The binder, a nanobody, covered a patch of a bacterial DUF4160 domain-containing protein where a helix rich in aromatic and aliphatic side chains lay beside a short stretch of strand and loops bearing acidic residues.

Target sequence: MPKLFEYLGIIIMFYSNEHEPIHVHGKFQGMESKAELIIIDGKLVDILIKEVRGKRPLEPAKQKDFKEFVAAFSDQIIQRWIDYFVYHKSITCIHIEGRVKR

Starting nanobody: QVQLVESGGGLVQAGGSLRLSCAASGFLDRFAFTGWYRQAPGKQRELVAAIIIGGIKSYADFVKGRFTISRGNAKNTVYLQMNSLSVEDTAVYYCATAKGLSSGADFIDYWGQGTQVTVSS

Predicted structure:
Amino acid sequence: MPKLFEYLGIIIMFYSNEHEPIHVHGKFQGMESKAELIIIDGKLVDILIKEVRGKRPLEPAKQKDFKEFVAAFSDQIIQRWIDYFVYHKSITCIHIEGRVKR
Amino acid sequence: QVQLVESGGGLVQAGGSLRLSCAASGFLDRFAFTGWYRQAPGKQRELVAAIIIGGIKSYADFVKGRFTISRGNAKNTVYLQMNSLSVEDTAVYYCATAKGLSSGADFIDYWGQGTQVTVSS
Repeated sequence: MPKLFEYLGIIIMFYSNEHEPIHVHGKFQGMESKAELIIIDGKLVDILIKEVRGKRPLEPAKQKDFKEFVAAFSDQIIQRWIDYFVYHKSITCIHIEGRVKR
Repeated sequence: QVQLVESGGGLVQAGGSLRLSCAASGFLDRFAFTGWYRQAPGKQRELVAAIIIGGIKSYADFVKGRFTISRGNAKNTVYLQMNSLSVEDTAVYYCATAKGLSSGADFIDYWGQGTQVTVSS
């Protein structure tokens, strides 16, 4: 599955799990959490952090970093999800320098 | 099993408009993907427009700005409003749905029979 971003050591990527809604995984040092993007009428209304079966979740500081990034970059995540799963386009990983704005 | 029936195709002069309809045997808002594909003679079938989970609308680069995808009030119908048509839009247009999306092969669960759109110069 393609890597989307690298942010503060967290690798953010798609996992293909057929028939699931839009989501991304954050991986850091063997730990992993999933962010589900809740979209209503084409607009993001919430981000739910979930555990990944068989993986330890991100520790609290990294989970906060992960959620903040997903919120800040949600439009790009959604567009890249469309590009990959609907249009079957290649995805290039982007390394993000520094912290995203709150 | 979902059945999809397209209508609204026909012959239209370049610059003209058509509105395609797709009637489903069930509610389409429960599907992760509902969209319009087209296939011109000698070409591969290509995605034109889609409504994906959460109500996100997406359009192929070649039709963005000219076409609009929408759902009917009862949510068992999807429309494609096509404006500023050119001869290059001539194709059979298919309605398609998928319960989910996959990174791999054809993910479409149900196809309609297609409706012909012919644009004359």

All structures and binding effects described here were predicted by computation, and none was measured. Residues are numbered sequentially along each chain, not by an antibody scheme. Each design was compared with the working design, the best one up to that point.

## Design 1: L101F and S103A

In the binder's CDR3, L101F replaced a leucine resting on target Trp81 and Phe85, and S103A replaced a serine touching target Tyr84. The pair was predicted to improve binding, and this became the working design. Phe101 kept both aromatic partners and also reached target Asn17 and Glu18. Ala103 lay against target Val86 and Tyr87, forming a backbone hydrogen bond with Val86.

Elsewhere, binder Ser102 gained a hydrogen bond to target His88, while binder Tyr59 and Ala60 lost theirs to target Tyr87. CDR3 probably fitted the end of the helix better, though neither change could be credited alone.

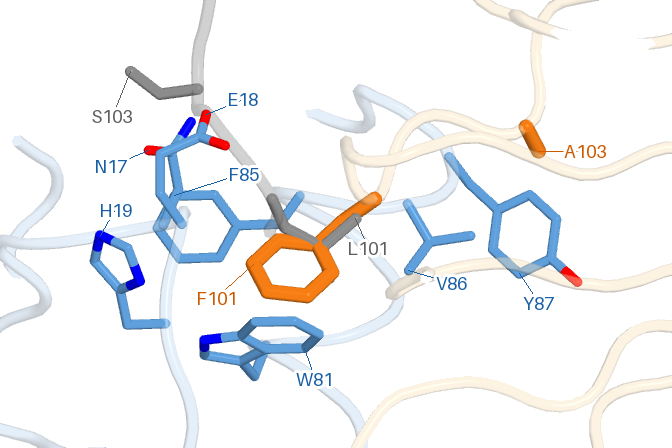
L101F and S103A, with old side chains in gray, new ones in orange, and target residues including Glu18, Trp81 and Val86 in blue. The close-ups each come from a single predicted structure, whose polar contacts are dashed; only those that persist from model to model count as bonds in the text.

## Design 2: S102R

S102R put arginine in place of the CDR3 serine that hydrogen-bonded to target His88. The result was expected to be a weaker binder. Arg102 kept that bond, but binder Ile53 lost contact with target Glu20. The longer side chain may have been harder to accommodate.

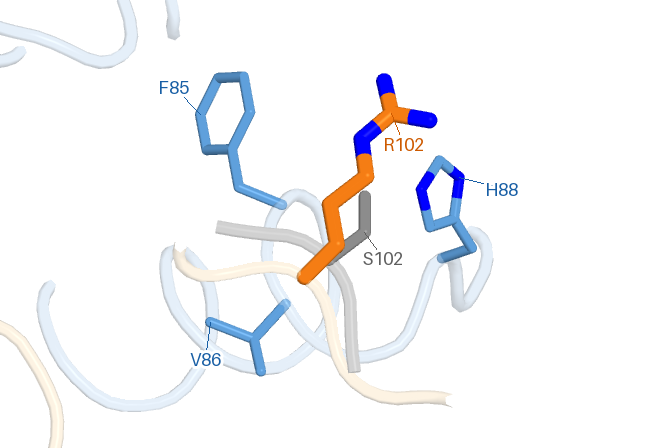
S102R beside target Phe85, Val86 and His88.

## Design 3: S58I

In CDR2, S58I removed a hydroxyl that hydrogen-bonded to target Tyr87. The predicted gain was large, and the change was carried forward. Ile58 settled against target Ile82, although binder Ile53 parted from target Glu20 and binder Phe101 from target Phe85. Burying two hydrophobic side chains together was probably worth more than a hydrogen bond for which water could compete.

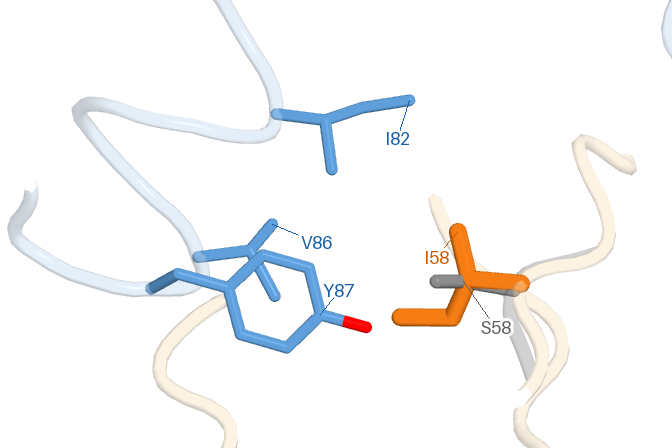
S58I with target Ile82, Val86 and Tyr87.

## Design 4: A103S

A103S restored serine where the binder's alanine touched target Val86 and Tyr87 and bonded to the Val86 backbone. This was predicted to impair binding. Ser103 only grazed target Met1, Ser16 and Tyr84, and the bond between binder Ser102 and target His88 disappeared. A small nonpolar side chain seemed better able to seat this part of CDR3 on the hydrophobic end of the helix.

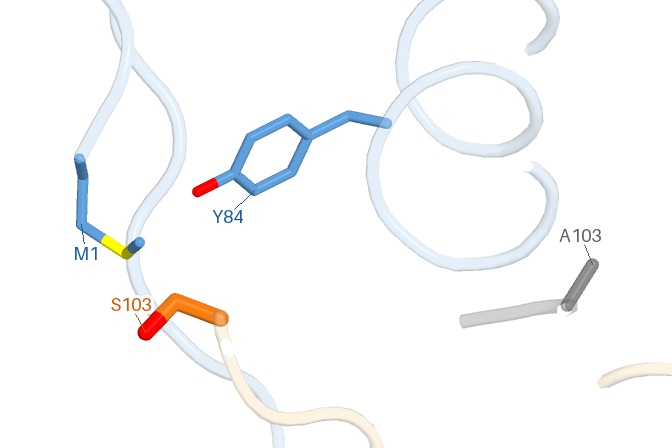
A103S near target Met1 and Tyr84, with the old binder laid onto the new pose.

## Design 5: I58S and F101A

I58S took away the isoleucine lying against target Ile82, and F101A removed the ring touching target Glu18 and Trp81. Together they brought a large predicted loss. Ser58 regained its hydrogen bond to target Tyr87, while Ala101 reached only Trp81. Less buried hydrophobic surface was the likely cause, but the share of each change was unresolved.

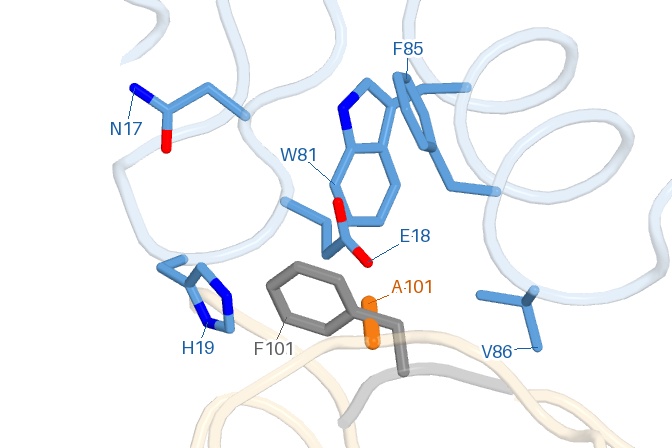
F101A among target residues including Glu18, Trp81 and Phe85.

## Design 6: F101P and A103P

F101P and A103P put prolines at the CDR3 positions that met target Glu18 and Trp81, and target Val86 and Tyr87, respectively. This design was expected to be a much weaker binder. It could not be placed reliably on the target. Proline restricts the backbone and lacks an amide hydrogen, so the pair may have distorted the loop as well as removing its ring at 101.

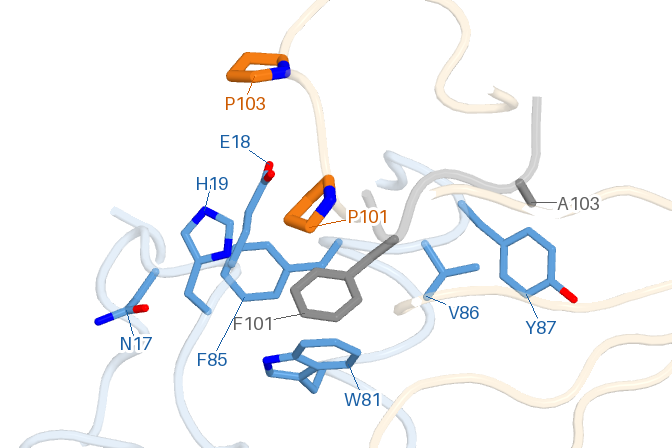
F101P and A103P laid onto the earlier design's pose, near target Glu18, Trp81, Val86 and Tyr87.

## Design 7: S102D

S102D introduced aspartate at the serine bonded to target His88. It was predicted to diminish binding sharply. Asp102 still touched and hydrogen-bonded to His88, so the contacts did not explain the loss. One possibility was the cost of partly stripping water from a charged group.

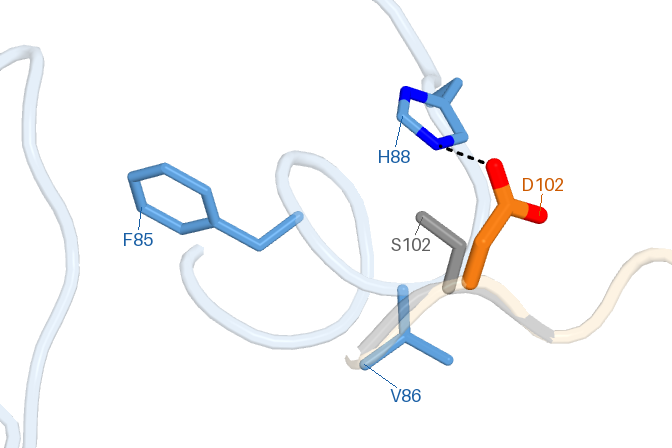
S102D next to target Phe85, Val86 and His88.

## Design 8: G104N

G104N added a side chain to a CDR3 glycine that had no consistent contact with the target. The change was predicted to boost binding and joined the working design. Asn104 merely brushed target Val86, too little to account for the result. Replacing a flexible glycine may have steadied the loop.

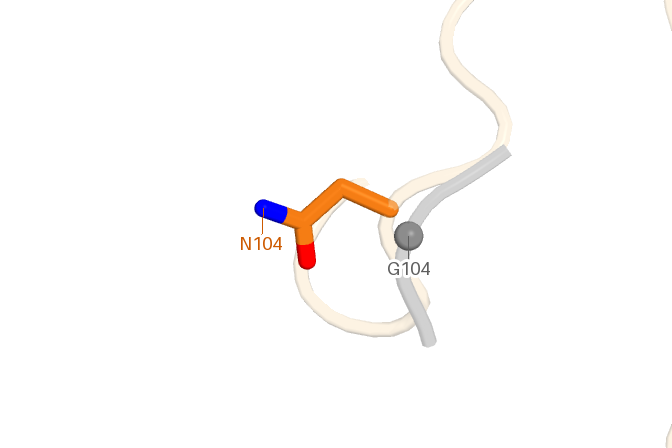
G104N, with no target residue close enough to be drawn.

## Design 9: G54N

G54N altered the CDR2 glycine whose backbone hydrogen-bonded to the backbones of target Asp41 and Gly42. A large predicted loss followed. No dependable binding pose emerged, leaving the new contacts unknown. Close pairing with this target loop may have relied on glycine's small size or unusual backbone freedom.

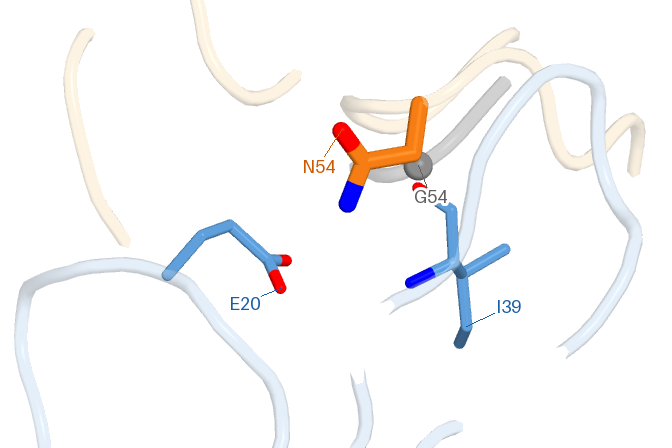
G54N with target Glu20 and Ile39.

## Design 10: G54M and I56Y

G54M replaced the same backbone-paired glycine, while I56Y replaced an isoleucine resting on target Ile39. The combination was predicted to impair binding severely. Met54 touched target Pro21, Ile22 and Ile39, and Tyr56 touched target Ile39, Gly42 and Ile78. However, the backbone bond to target Asp41 was gone, as was the contact of binder Ile53 with target Ile22. Added bulk at one or both positions probably displaced CDR2.

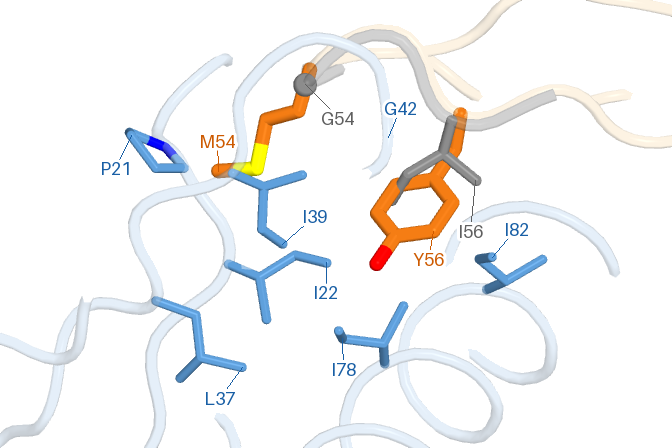
G54M and I56Y among target residues including Pro21, Ile22, Ile39 and Ile78.

## Design 11: I53T

I53T exchanged the CDR2 isoleucine lying against target Ile22 and Trp81 for threonine. This was predicted to diminish binding. Thr53 kept both partners, but its smaller, more polar side chain probably covered them less well.

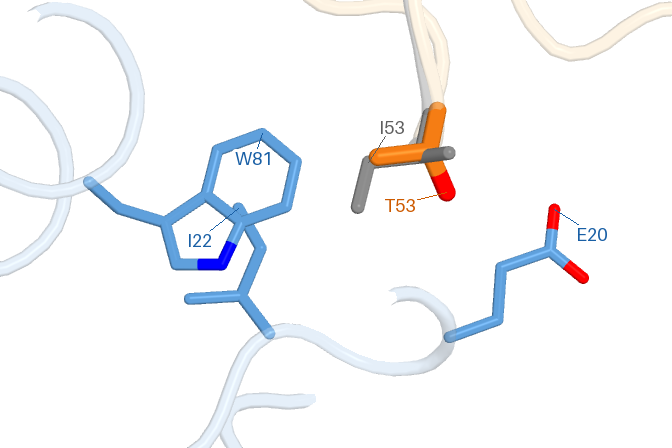
I53T beside target Glu20, Ile22 and Trp81.

## Design 12: G54Y

G54Y placed an aromatic ring on the glycine paired with target Asp41 and Gly42. The design was expected to be a far weaker binder. Tyr54 kept both backbone bonds, added a hydrogen bond to the backbone of target Glu20, and touched target Pro21, Ile22 and Ile39. Meanwhile, binder Ile52 lost target Ile82, and binder Ile53 lost target Ile22. The ring apparently made its contacts at the expense of its neighbors' fit.

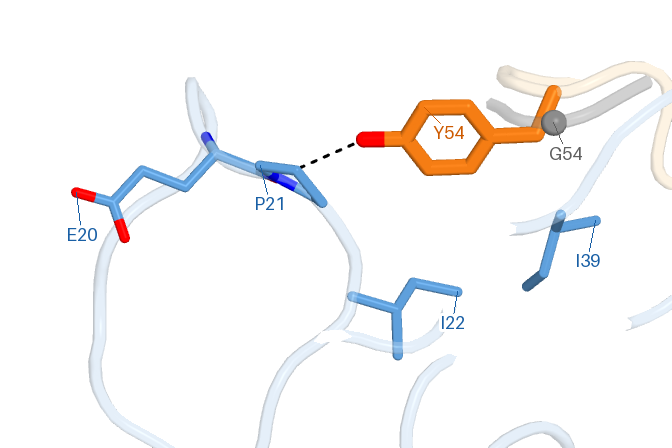
G54Y with target Glu20, Pro21, Ile22 and Ile39.

## Design 13: S102N

S102N swapped the serine bonded to target His88 for a neutral amide. The outcome was a predicted loss. Asn102 kept the hydrogen bond and leaned on His88, so its contacts offered no clear cause. Since arginine and aspartate had also kept the bond, serine's advantage may have been its size, with negative charge carrying an extra penalty.

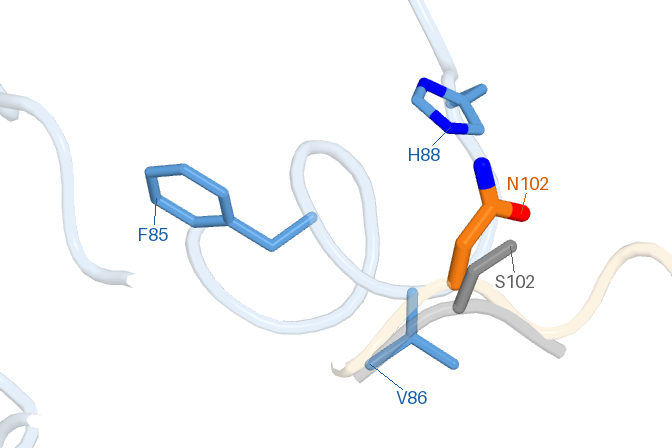
S102N near target Phe85, Val86 and His88.

## Design 14: I58S

I58S, this time alone, removed the isoleucine contacting target Ile82. It was predicted to impair binding. Ser58 touched and hydrogen-bonded to target Tyr87, which again seemed a poor trade for hydrophobic contact. The predicted loss was smaller than in design 5, suggesting that F101A had contributed there, although the working design had since acquired Asn104.

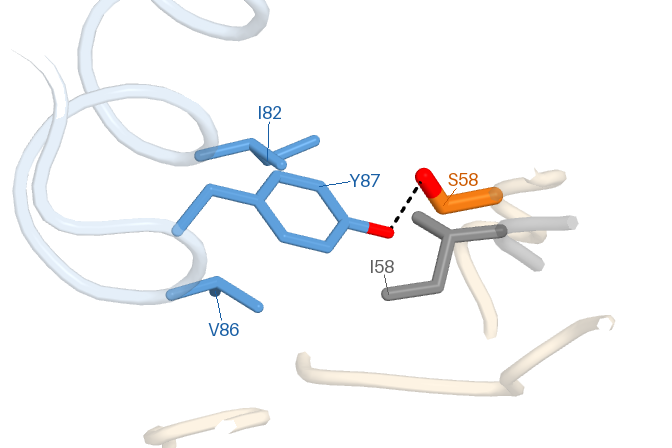
I58S beside target Ile82, Val86 and Tyr87.

## Design 15: I53K

I53K put lysine where the binder's isoleucine met target Ile22 and Trp81. The predicted loss was large. Lys53 left both residues and hydrogen-bonded to the backbones of target Glu18 and Glu20. Together with the milder effect of threonine, this suggested that the position needed hydrophobic contact despite the acidic loop nearby.

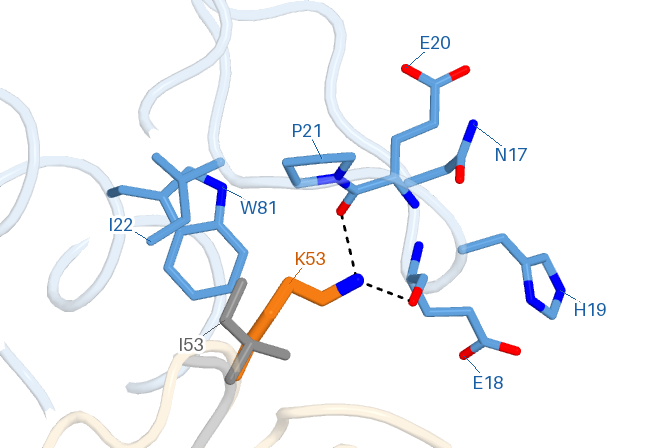
I53K among target residues including Glu18, Glu20, Ile22 and Trp81.

## Design 16: G54T

G54T substituted a branched residue for the glycine bonded to target Asp41 and Gly42. It was predicted to diminish binding greatly. Thr54 touched target Ile39 but kept only the Gly42 bond. Binder Ile53 lost both target Ile22 and Trp81, and binder Ile52 shifted from target Ile82 to Trp81. Even a modest side chain appeared to push CDR2 out of place.

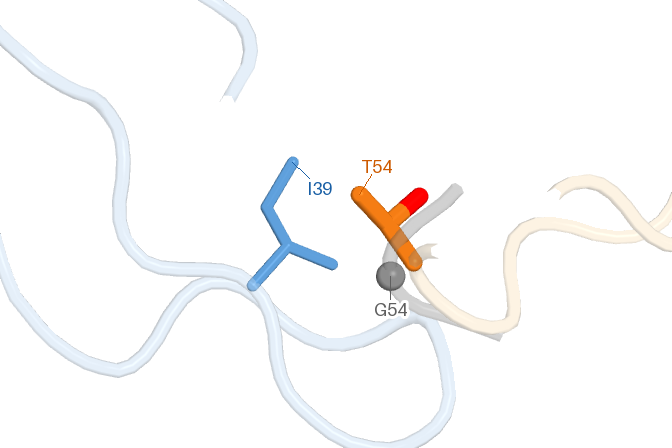
G54T next to target Ile39.

## Design 17: A103I

A103I enlarged the alanine that sat against target Val86 and Tyr87 and shared a backbone bond with Val86. The result was expected to be a weaker binder. The nanobody adopted a different pose, with Ile103 against target Phe5, Gln76, Arg80 and Ile94. The original site probably had room for little more than a methyl group.

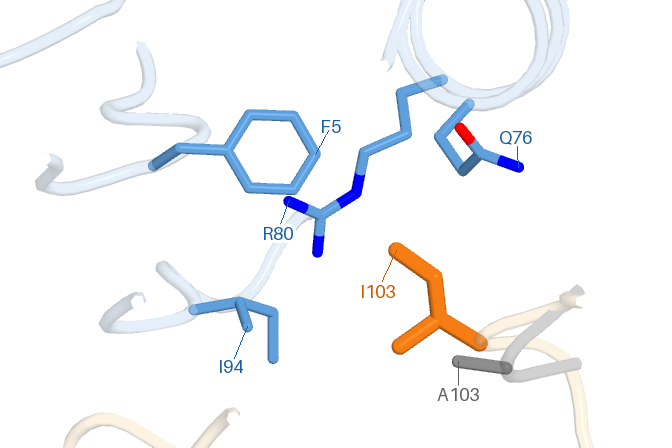
A103I with target Phe5, Gln76, Arg80 and Ile94, the old binder laid onto the new pose.

## The resulting nanobody

Design 8 was the best overall. It carried S58I, L101F, S103A and G104N, and was expected to be a much stronger binder than the starting nanobody, with a confidently predicted interface.

Final sequence: QVQLVESGGGLVQAGGSLRLSCAASGFLDRFAFTGWYRQAPGKQRELVAAIIIGGIKIYADFVKGRFTISRGNAKNTVYLQMNSLSVEDTAVYYCATAKGFSANADFIDYWGQGTQVTVSS

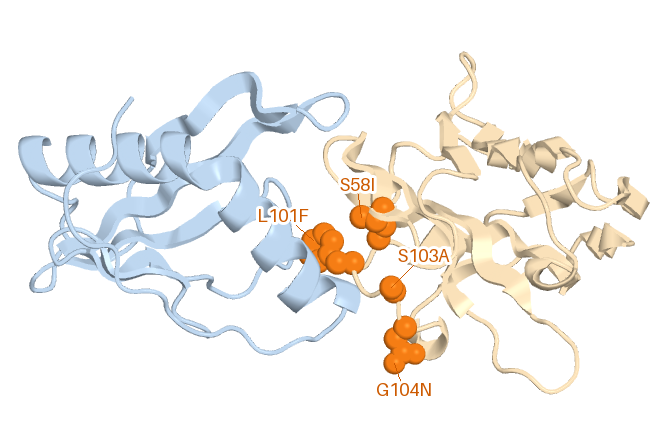
The whole final complex, with the target in pale blue, the binder in pale orange, and side chains that differ from the start as orange spheres.

## What the target wants from a binder

The predictions favored a hydrophobic CDR2, with binder Ile52 and Ile58 on target Ile82, binder Ile53 on target Ile22 and Trp81, and binder Ile56 on target Ile39. Binder Gly54 paired its backbone with target Asp41 and Gly42, and framework Leu47 covered target Tyr87. Binder positions 47, 52 and 56 were never varied alone, so their preferences remained open.

In CDR3, the favored arrangement had phenylalanine at 101 against target Asn17, Glu18 and Trp81, although its advantage over leucine was never isolated. Small residues followed: serine at 102 bonded to target His88, and alanine at 103 met target Val86 and Tyr87. Asparagine was preferred to glycine at 104 despite making little contact.

The predictions disfavored polar replacements at binder positions 53 and 58, every side chain tried at 54, larger or charged residues at 102, serine or isoleucine at 103, and paired prolines in CDR3. Extra contacts brought no predicted benefit when they came with a disturbed fit around binder position 54.